# Design review: a minibinder for a HicB family antitoxin

The binder covered two adjoining surfaces of its target, a type II toxin-antitoxin system HicB family antitoxin. One was a sheet with exposed aromatic side chains, and the other a helical face mixing hydrophobic and acidic residues beside a glycine-rich loop. All structures and outcomes here were computed, and none was measured.

Target sequence: MAQEVIRVFVEKADDGTYWGSTQNLPGGVTAYGNSLEELKESFTSAFNDYLEIAEDLDEDWIDEVKSIERVEYVMNIPSLFKLLPELKISSIAKKAGINESLMRQYASGKANASEERAKIIENAIHELGQELISVSL

Starting binder, 83 residues: SREEQIHDFVGGLAKLDNLVAEGASKEELQALADELKAMAEEIFPDPEVVKELGDLVEKLGKSPDQKDRILPIFLMYKVIQEN

Here is the predicted structure of the unmutated complex.
């Protein structure tokens, strides 16, 4: 089954750096940066070296991985709330129509949101962003 | 949980890679390498797996060139995925 994207799980470390780890590749790639932009540049470089090494090792999956054209950088829900402490968990839960206790479990990592549930949370945050842009003082 | 422990281990690999690239002291690199080996002992019951990961962590910490760090990281991911 072919993968449509390479998924890179992004997290902000305690020291303020960002690190990324692939979720859906044989073996894997890590990267780091002092910003998301630096992380993406670092990942691209590391991924190219990963491909060279896999090719040198004659891995039977290399052509499948090389056929993937897109990289998706995914912030997990716990890391999202760490990155944006301005977001009150209870308020986002209300906007998304999600039980507050369940949202706190997502924010702590105690529970994992389904792809559908994660999209609902994302849309709630985007709606808030549109409201913020609309504010005039 | 085991998933959280593996996540922390992988984050530690990224940190060690970064510290090597930044030219951190041998003492700092060894301290993190020892911490990562201890984490592997907690995560994996098979002593051969722990030894393999420990050897790769040591290799990572002693490889100043980025290209020499990619292979140990790649191999550690494969070991984790197989166990």
């Amino acid at each position: 089954m072919a993968q449509e994207v390479i998924r890179v799980f992004v997290e902000k470390a305690d020291d303020g750096t960002y690190w990324g780890s692939t979720q859906n590749l044989p073996g894997g790639v890590t990267a780091y940066g002092n910003s998301l932009e630096e992380l993406k540049e670092s990942f691209t470089s590391a991924f190219n070296d990963y491909l060279e090494i896999a090719e040198d090792l004659d891995e039977d999956w290399i052509d499948e991985v090389k056929s993937i054209e897109r990289v998706e950088y995914v912030m997990n829900i716990p890391s999202l709330f760490k990155l944006l402490p301005e977001l009150k968990i209870s308020s986002i839960a209300k906007k998304a129509g999600i039980n507050e206790s369940l949202m706190r479990q997502y924010a702590s990592g105690k529970a994992n949101a389904s792809e559908e549930r994660a999209k609902i949370i994302e849309n709630a945050i985007h709606e808030l962003g549109q409201e913020l842009i609309s504010v005039s003082l | 949980s085991r998933e959280e422990q593996i996540h922390d281990f992988v984050g530690g690999l990224a940190k060690l890679d970064n510290l090597v690239a930044e030219g951190a002291s041998k003492e700092e690199l060894q301290a993190l390498a020892d911490e990562l080996k201890a984490m592997a002992e907690e995560i994996f019951p098979d002593p051969e797996v722990v030894k393999e990961l420990g050897d790769l962590v040591e290799k990572l910490g002693k490889s100043p060139d980025q290209k020499d760090r990619i292979l140990p990281i790649f191999l550690m991911y494969k070991v984790i995925q197989e166990n």

Binder helix 1 lay across target W19 and Y32. Helix 4 followed the target helix from S45 to L57 and reached the loop around G27.

## 1. L71->K

Binder L71, in helix 4, rested against target I53. With lysine there, the predicted complex was about as tight as with the starting design. Lysine still met I53, probably because its hydrocarbon stem could stand in for leucine. L71 stayed.

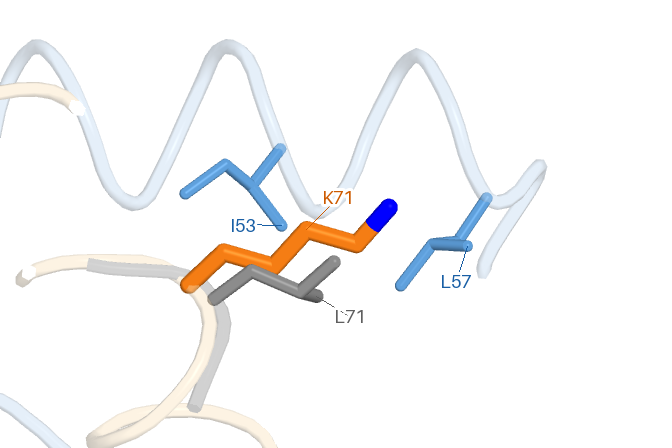
L71->K near target I53 and L57, with the old side chain gray, the new one orange and target residues blue. Dashes in these pictures mark polar contacts in a single prediction; the text counts only contacts that most of the models share.

## 2. Y77->H

Binder Y77, in helix 4, hydrogen-bonded to target S21 and lay over G27, G28 and T30. Histidine was predicted to preserve affinity. It covered the glycines and bonded to T30 instead of S21, apparently an even exchange. The mutation was not kept.

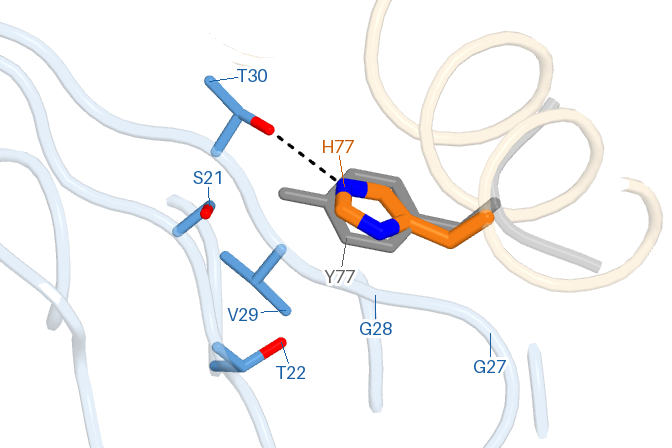
Y77->H beside target S21, G27, G28 and T30.

## 3. I70->H

Binder I70, in helix 4, sat among target A46, D49, Y50 and I53. The histidine variant ranked far higher in predicted binding and became the best design so far. H70 gave up Y50 and I53 but stayed against A46 and hydrogen-bonded to D49, while binder F74 gained target I53 and A54. A polar partner probably suited the D49 carboxylate better than hydrocarbon did.

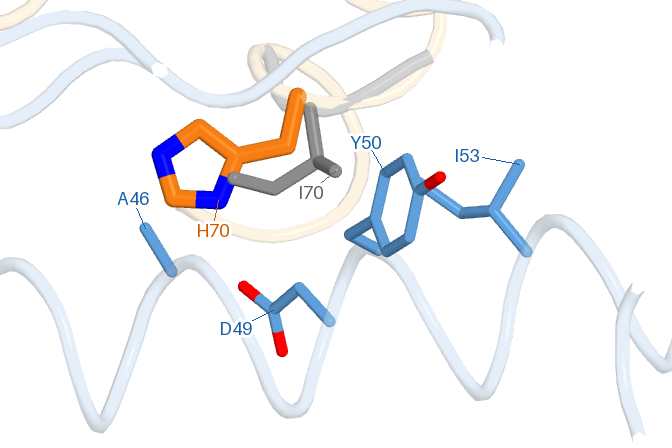
I70->H among target A46, D49, Y50 and I53.

## 4. H7->N/D65->E/L75->K

Binder H7, in helix 1, hydrogen-bonded to target E11 and leaned on W19. The binder's loop residue D65 had no stable partner, and its L75, in helix 4, grazed target L57. Given these mutations, the model expected much weaker binding than for the best design so far. The variant could not be placed reliably and was dropped. Losing the H7 ring or adding charge near target L57 may have mattered, but neither was tested alone.

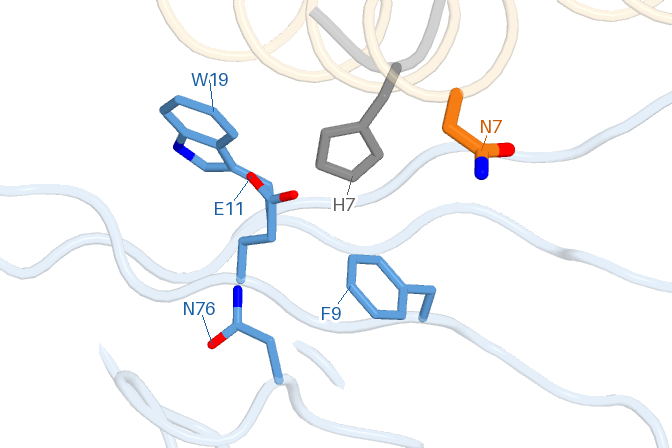
H7->N near target F9, E11, W19 and N76.

## 5. A14->D

Binder A14, in helix 1, sat against target W19. In the prediction, aspartate appeared to compromise binding severely. No dependable arrangement emerged, plausibly because a carboxylate pressed against an aromatic surface sheds water without gaining a partner. Alanine stayed.

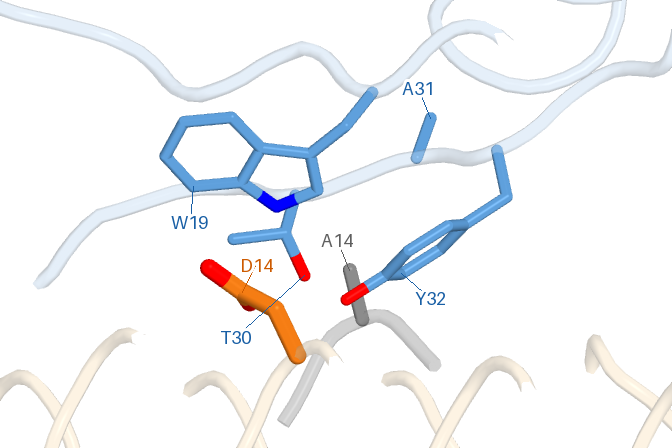
A14->D facing target W19, T30, A31 and Y32.

## 6. E4->D

Binder E4, early in helix 1, formed a salt bridge with target K82. The modelled complex with aspartate was likely no tighter or looser than with the best design so far. The shorter side chain held no lasting contact, suggesting that the bridge contributed little. The mutation was left out.

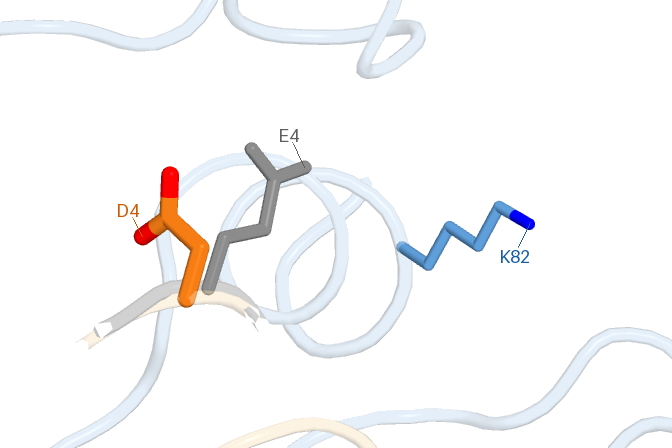
E4->D near target K82.

## 7. Q66->N

Binder Q66, in helix 4, hydrogen-bonded to target S45 and D49. Asparagine was predicted to leave affinity about unchanged. It only brushed D49, while binder F74 regained target G27 and binder Y77 bonded to the backbone of target V29. The glutamine's bonds seemed either dispensable or offset by these gains. Q66 remained.

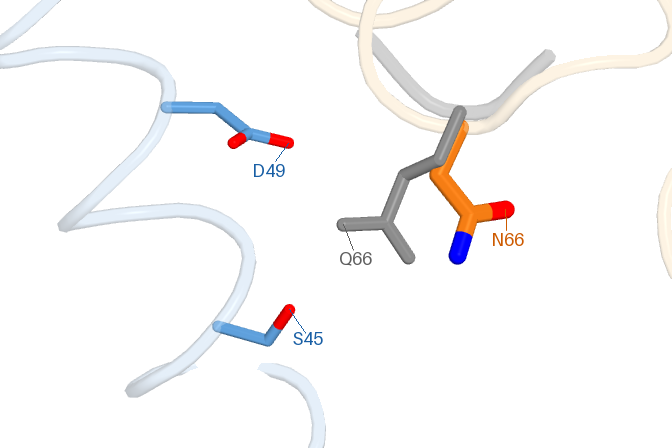
Q66->N beside target S45 and D49.

## 8. E4->F/F74->Y/Y77->F

Binder E4 paired with target K82. In helix 4, F74 nestled among target Y50, I53, A54, L57, E59 and W61, while binder Y77 covered target G27 through T30. Computed binding was better than for the best design so far, and all three mutations were carried forward.

F4 lay against K82, Y74 kept most of the hydrophobic contacts while adding G27 and a hydrogen bond to E59, and F77 covered the same stretch as before. The new bond was a plausible contributor, but no mutation could be credited alone.

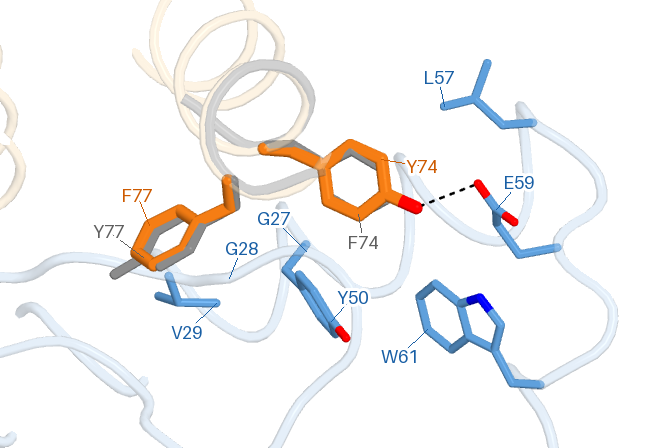
F74->Y/Y77->F with target G27, G28, V29, Y50, L57, E59 and W61.

## 9. A14->Y

The methyl group of binder A14 touched target W19 and T30. With tyrosine, the model expected greatly diminished binding. Y14 hydrogen-bonded to target T17 and met W19 and Y32, yet binder Q66 lost its bonds to target S45 and D49, and binder K67 its bridge to target D56. The bulky ring may have shifted the whole binder. It was not adopted.

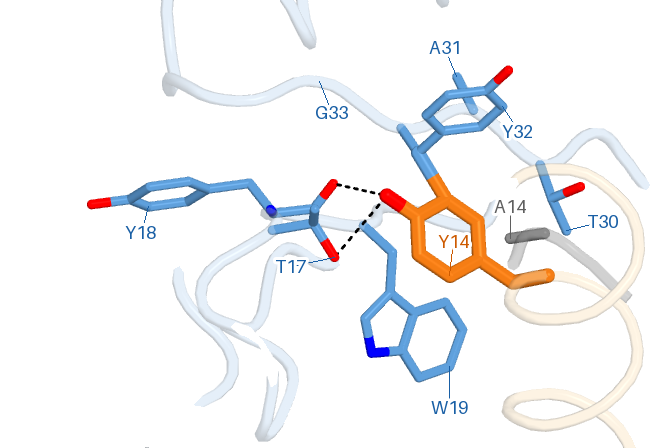
A14->Y against target T17, W19, T30 and Y32.

## 10. K78->H

Binder K78, in helix 4, touched target G27 and formed a salt bridge with E59. Histidine appeared neutral for predicted binding. It lost the bridge but lay against target P26 and G27, which perhaps compensated. K78 was retained.

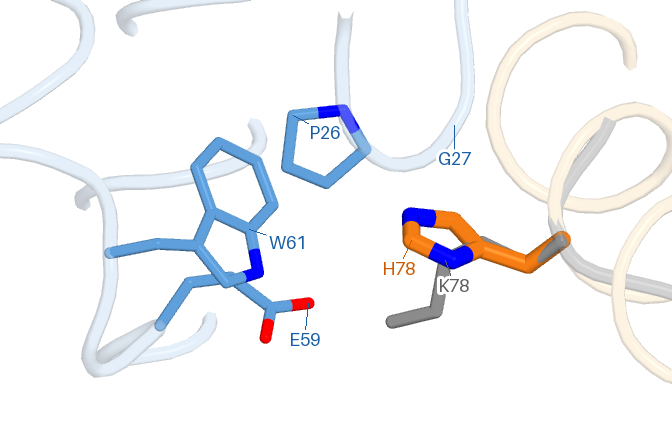
K78->H near target P26, G27, E59 and W61.

## 11. A14->M

Methionine replaced binder A14, which faced target W19 and T30. The predicted complex was looser than with the best design so far. M14 reached the same partners and helix 1 added contacts, but binder Q66 and K67 lost the same links as with tyrosine. This again suggested room for only a small side chain, and alanine stayed.

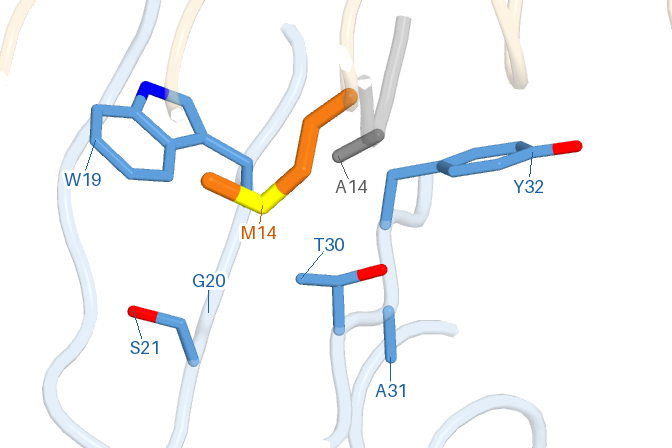
A14->M over target W19, S21, T30 and Y32.

## 12. Y74->D

Binder Y74 lay among target G27, Y50, I53, L57 and W61 and bonded to E59. Aspartate was predicted to reduce affinity sharply. The model found no convincing placement, probably because the mutation emptied a hydrophobic pocket and put negative charge near E59. The variant was discarded.

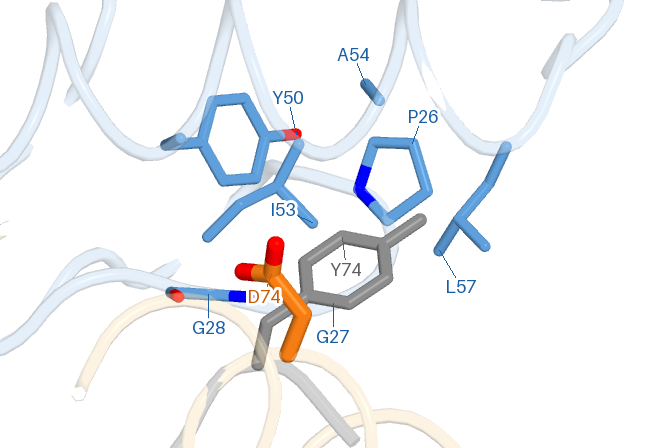
Y74->D, laid onto the earlier design's pose, with target G27, Y50, I53 and L57.

## 13. I73->T

Binder I73, in helix 4, only skimmed target G28 and T30. The threonine variant fell below the best design so far in predicted binding and was dropped. Its contacts were equally marginal and did not explain the result. Threonine's lower helix propensity was one possible cause.

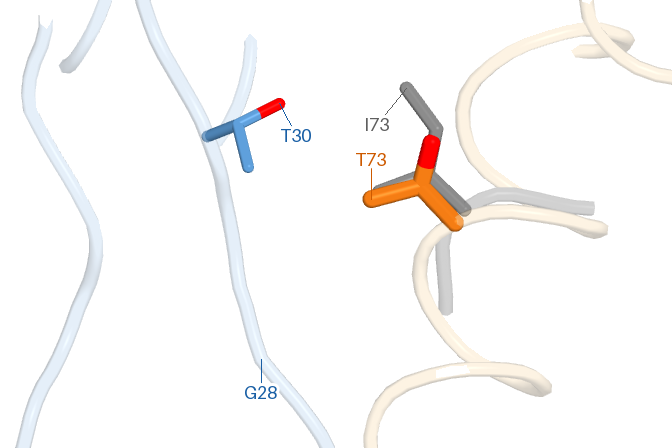
I73->T near target G28 and T30.

## 14. F77->H

Binder F77 spanned target G27, G28, V29 and T30. Given histidine, the model expected weaker binding, so F77 stayed. H77 reached only the glycines. Since histidine had matched tyrosine in an earlier background, this surface may prefer a fully nonpolar ring to either polar one.

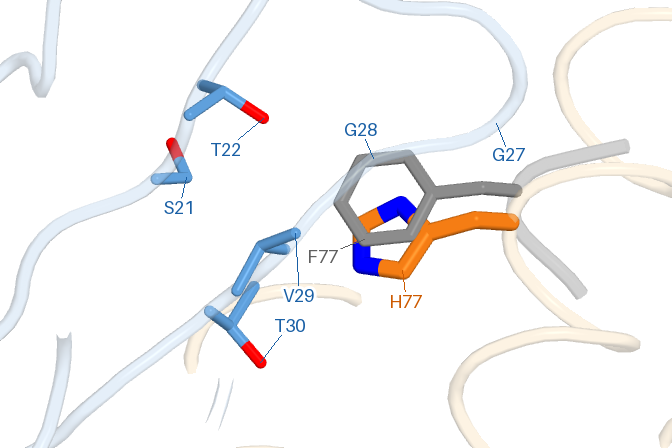
F77->H over target G27, G28, V29 and T30.

## 15. Q81->F

Binder Q81, late in helix 4, rested on target G27 and hydrogen-bonded to the backbone of L25 and G27. Phenylalanine appeared to damage modelled binding badly and was rejected. No reliable complex resulted, possibly because a bulky ring could not satisfy those backbone groups.

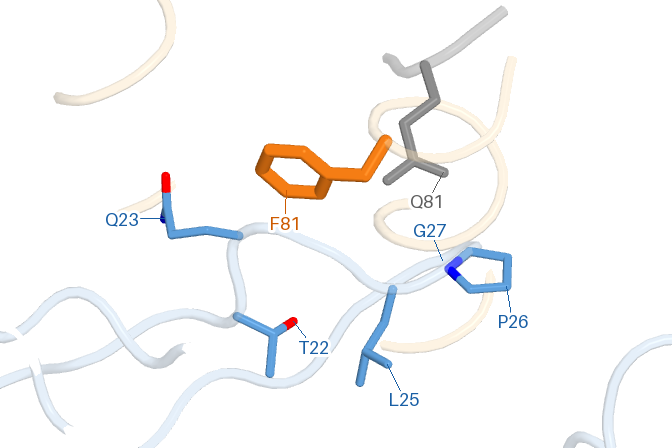
Q81->F, laid onto the earlier design's pose, beside target L25, P26 and G27.

## 16. D65->E

Binder D65, in a loop, made no persistent contact with the target. The computed complex with glutamate was about as tight as with the best design so far. E65 found no partner either and was not kept. This pointed toward H7->N, L75->K or both as the problem in variant 4, although the background differed.

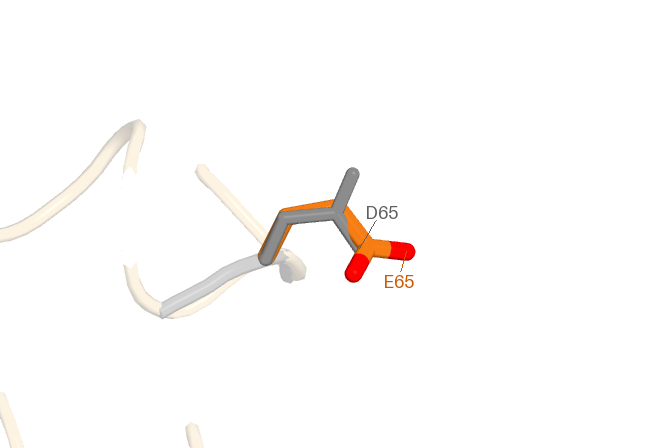
D65->E, with no target residue close enough to be drawn.

## 17. N18->R

Binder N18, in helix 1, touched target Y32. Arginine was predicted to enhance affinity and was carried forward. It kept Y32, added target T17 and formed a salt bridge with D15, while binder D17 also met Y32. Its length and positive charge probably let it engage an acidic loop beyond asparagine's reach.

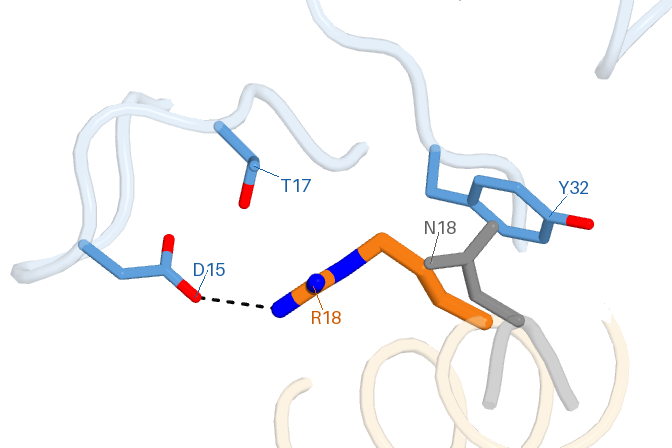
N18->R with target D15, T17 and Y32.

## 18. G11->V/L71->M/Q81->L

Binder G11, in helix 1, scarcely reached target W19, binder L71 touched target I53, and binder Q81 bonded to the target loop's backbone. Predicted binding was worse than for the best design so far, and none of the mutations was kept.

V11 met W19 and M71 kept I53, but L81 touched G27 without the hydrogen bonds. Binder H7 also lost target W19, and binder R18 its bridge to target D15. A cost at position 81 would agree with variant 15, though crowding around W19 could have contributed.

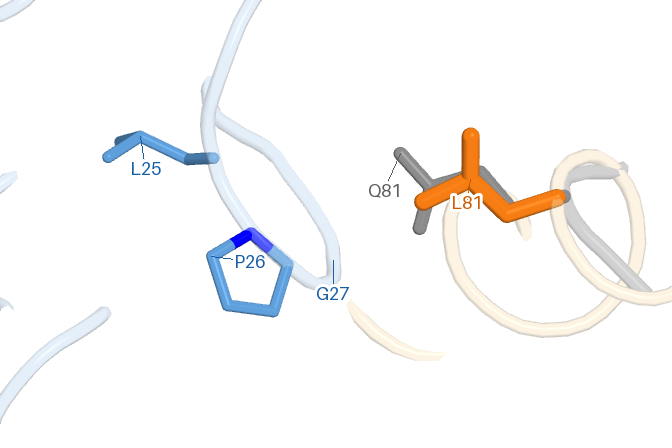
Q81->L beside target L25, P26 and G27.

## The final design

Variant 17 was the best overall. It carried E4->F/N18->R/I70->H/F74->Y/Y77->F and ranked far above the start in predicted binding, with a confidently modelled interface.

Final sequence: SREFQIHDFVGGLAKLDRLVAEGASKEELQALADELKAMAEEIFPDPEVVKELGDLVEKLGKSPDQKDRHLPIYLMFKVIQEN

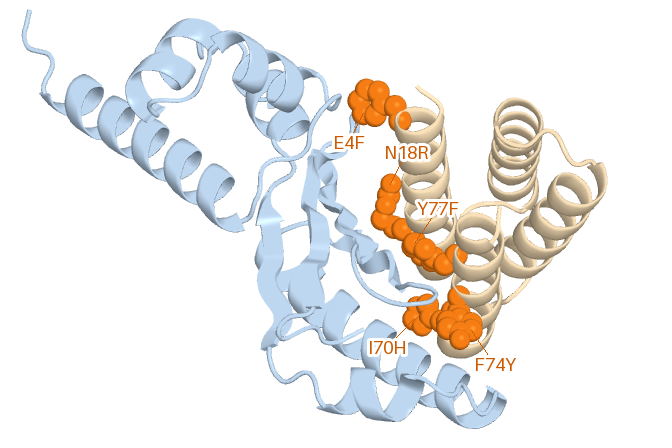
The whole final complex, with the target pale blue, the binder pale orange and side chains that differ from the start as orange spheres.

## What this target wants

Along binder helix 4, the predictions favored histidine at 70 to bond with target D49, the clearest gain from a single mutation. They also favored an aromatic residue at 74 in the pocket around target Y50 and W61, phenylalanine at 77 over the target's glycines, and glutamine at 81 to satisfy that loop's backbone.

Along helix 1, they favored a small, uncharged residue at 14 against target W19 and arginine at 18 toward target D15. Binder H7 seemed worth keeping, though it was never changed alone. Binder positions 4, 65, 66, 71 and 78 tolerated the single mutations tried.

The predictions argued against acids at binder positions 14 and 74, bulk at 14, threonine at 73 and probably any hydrophobic replacement at 81.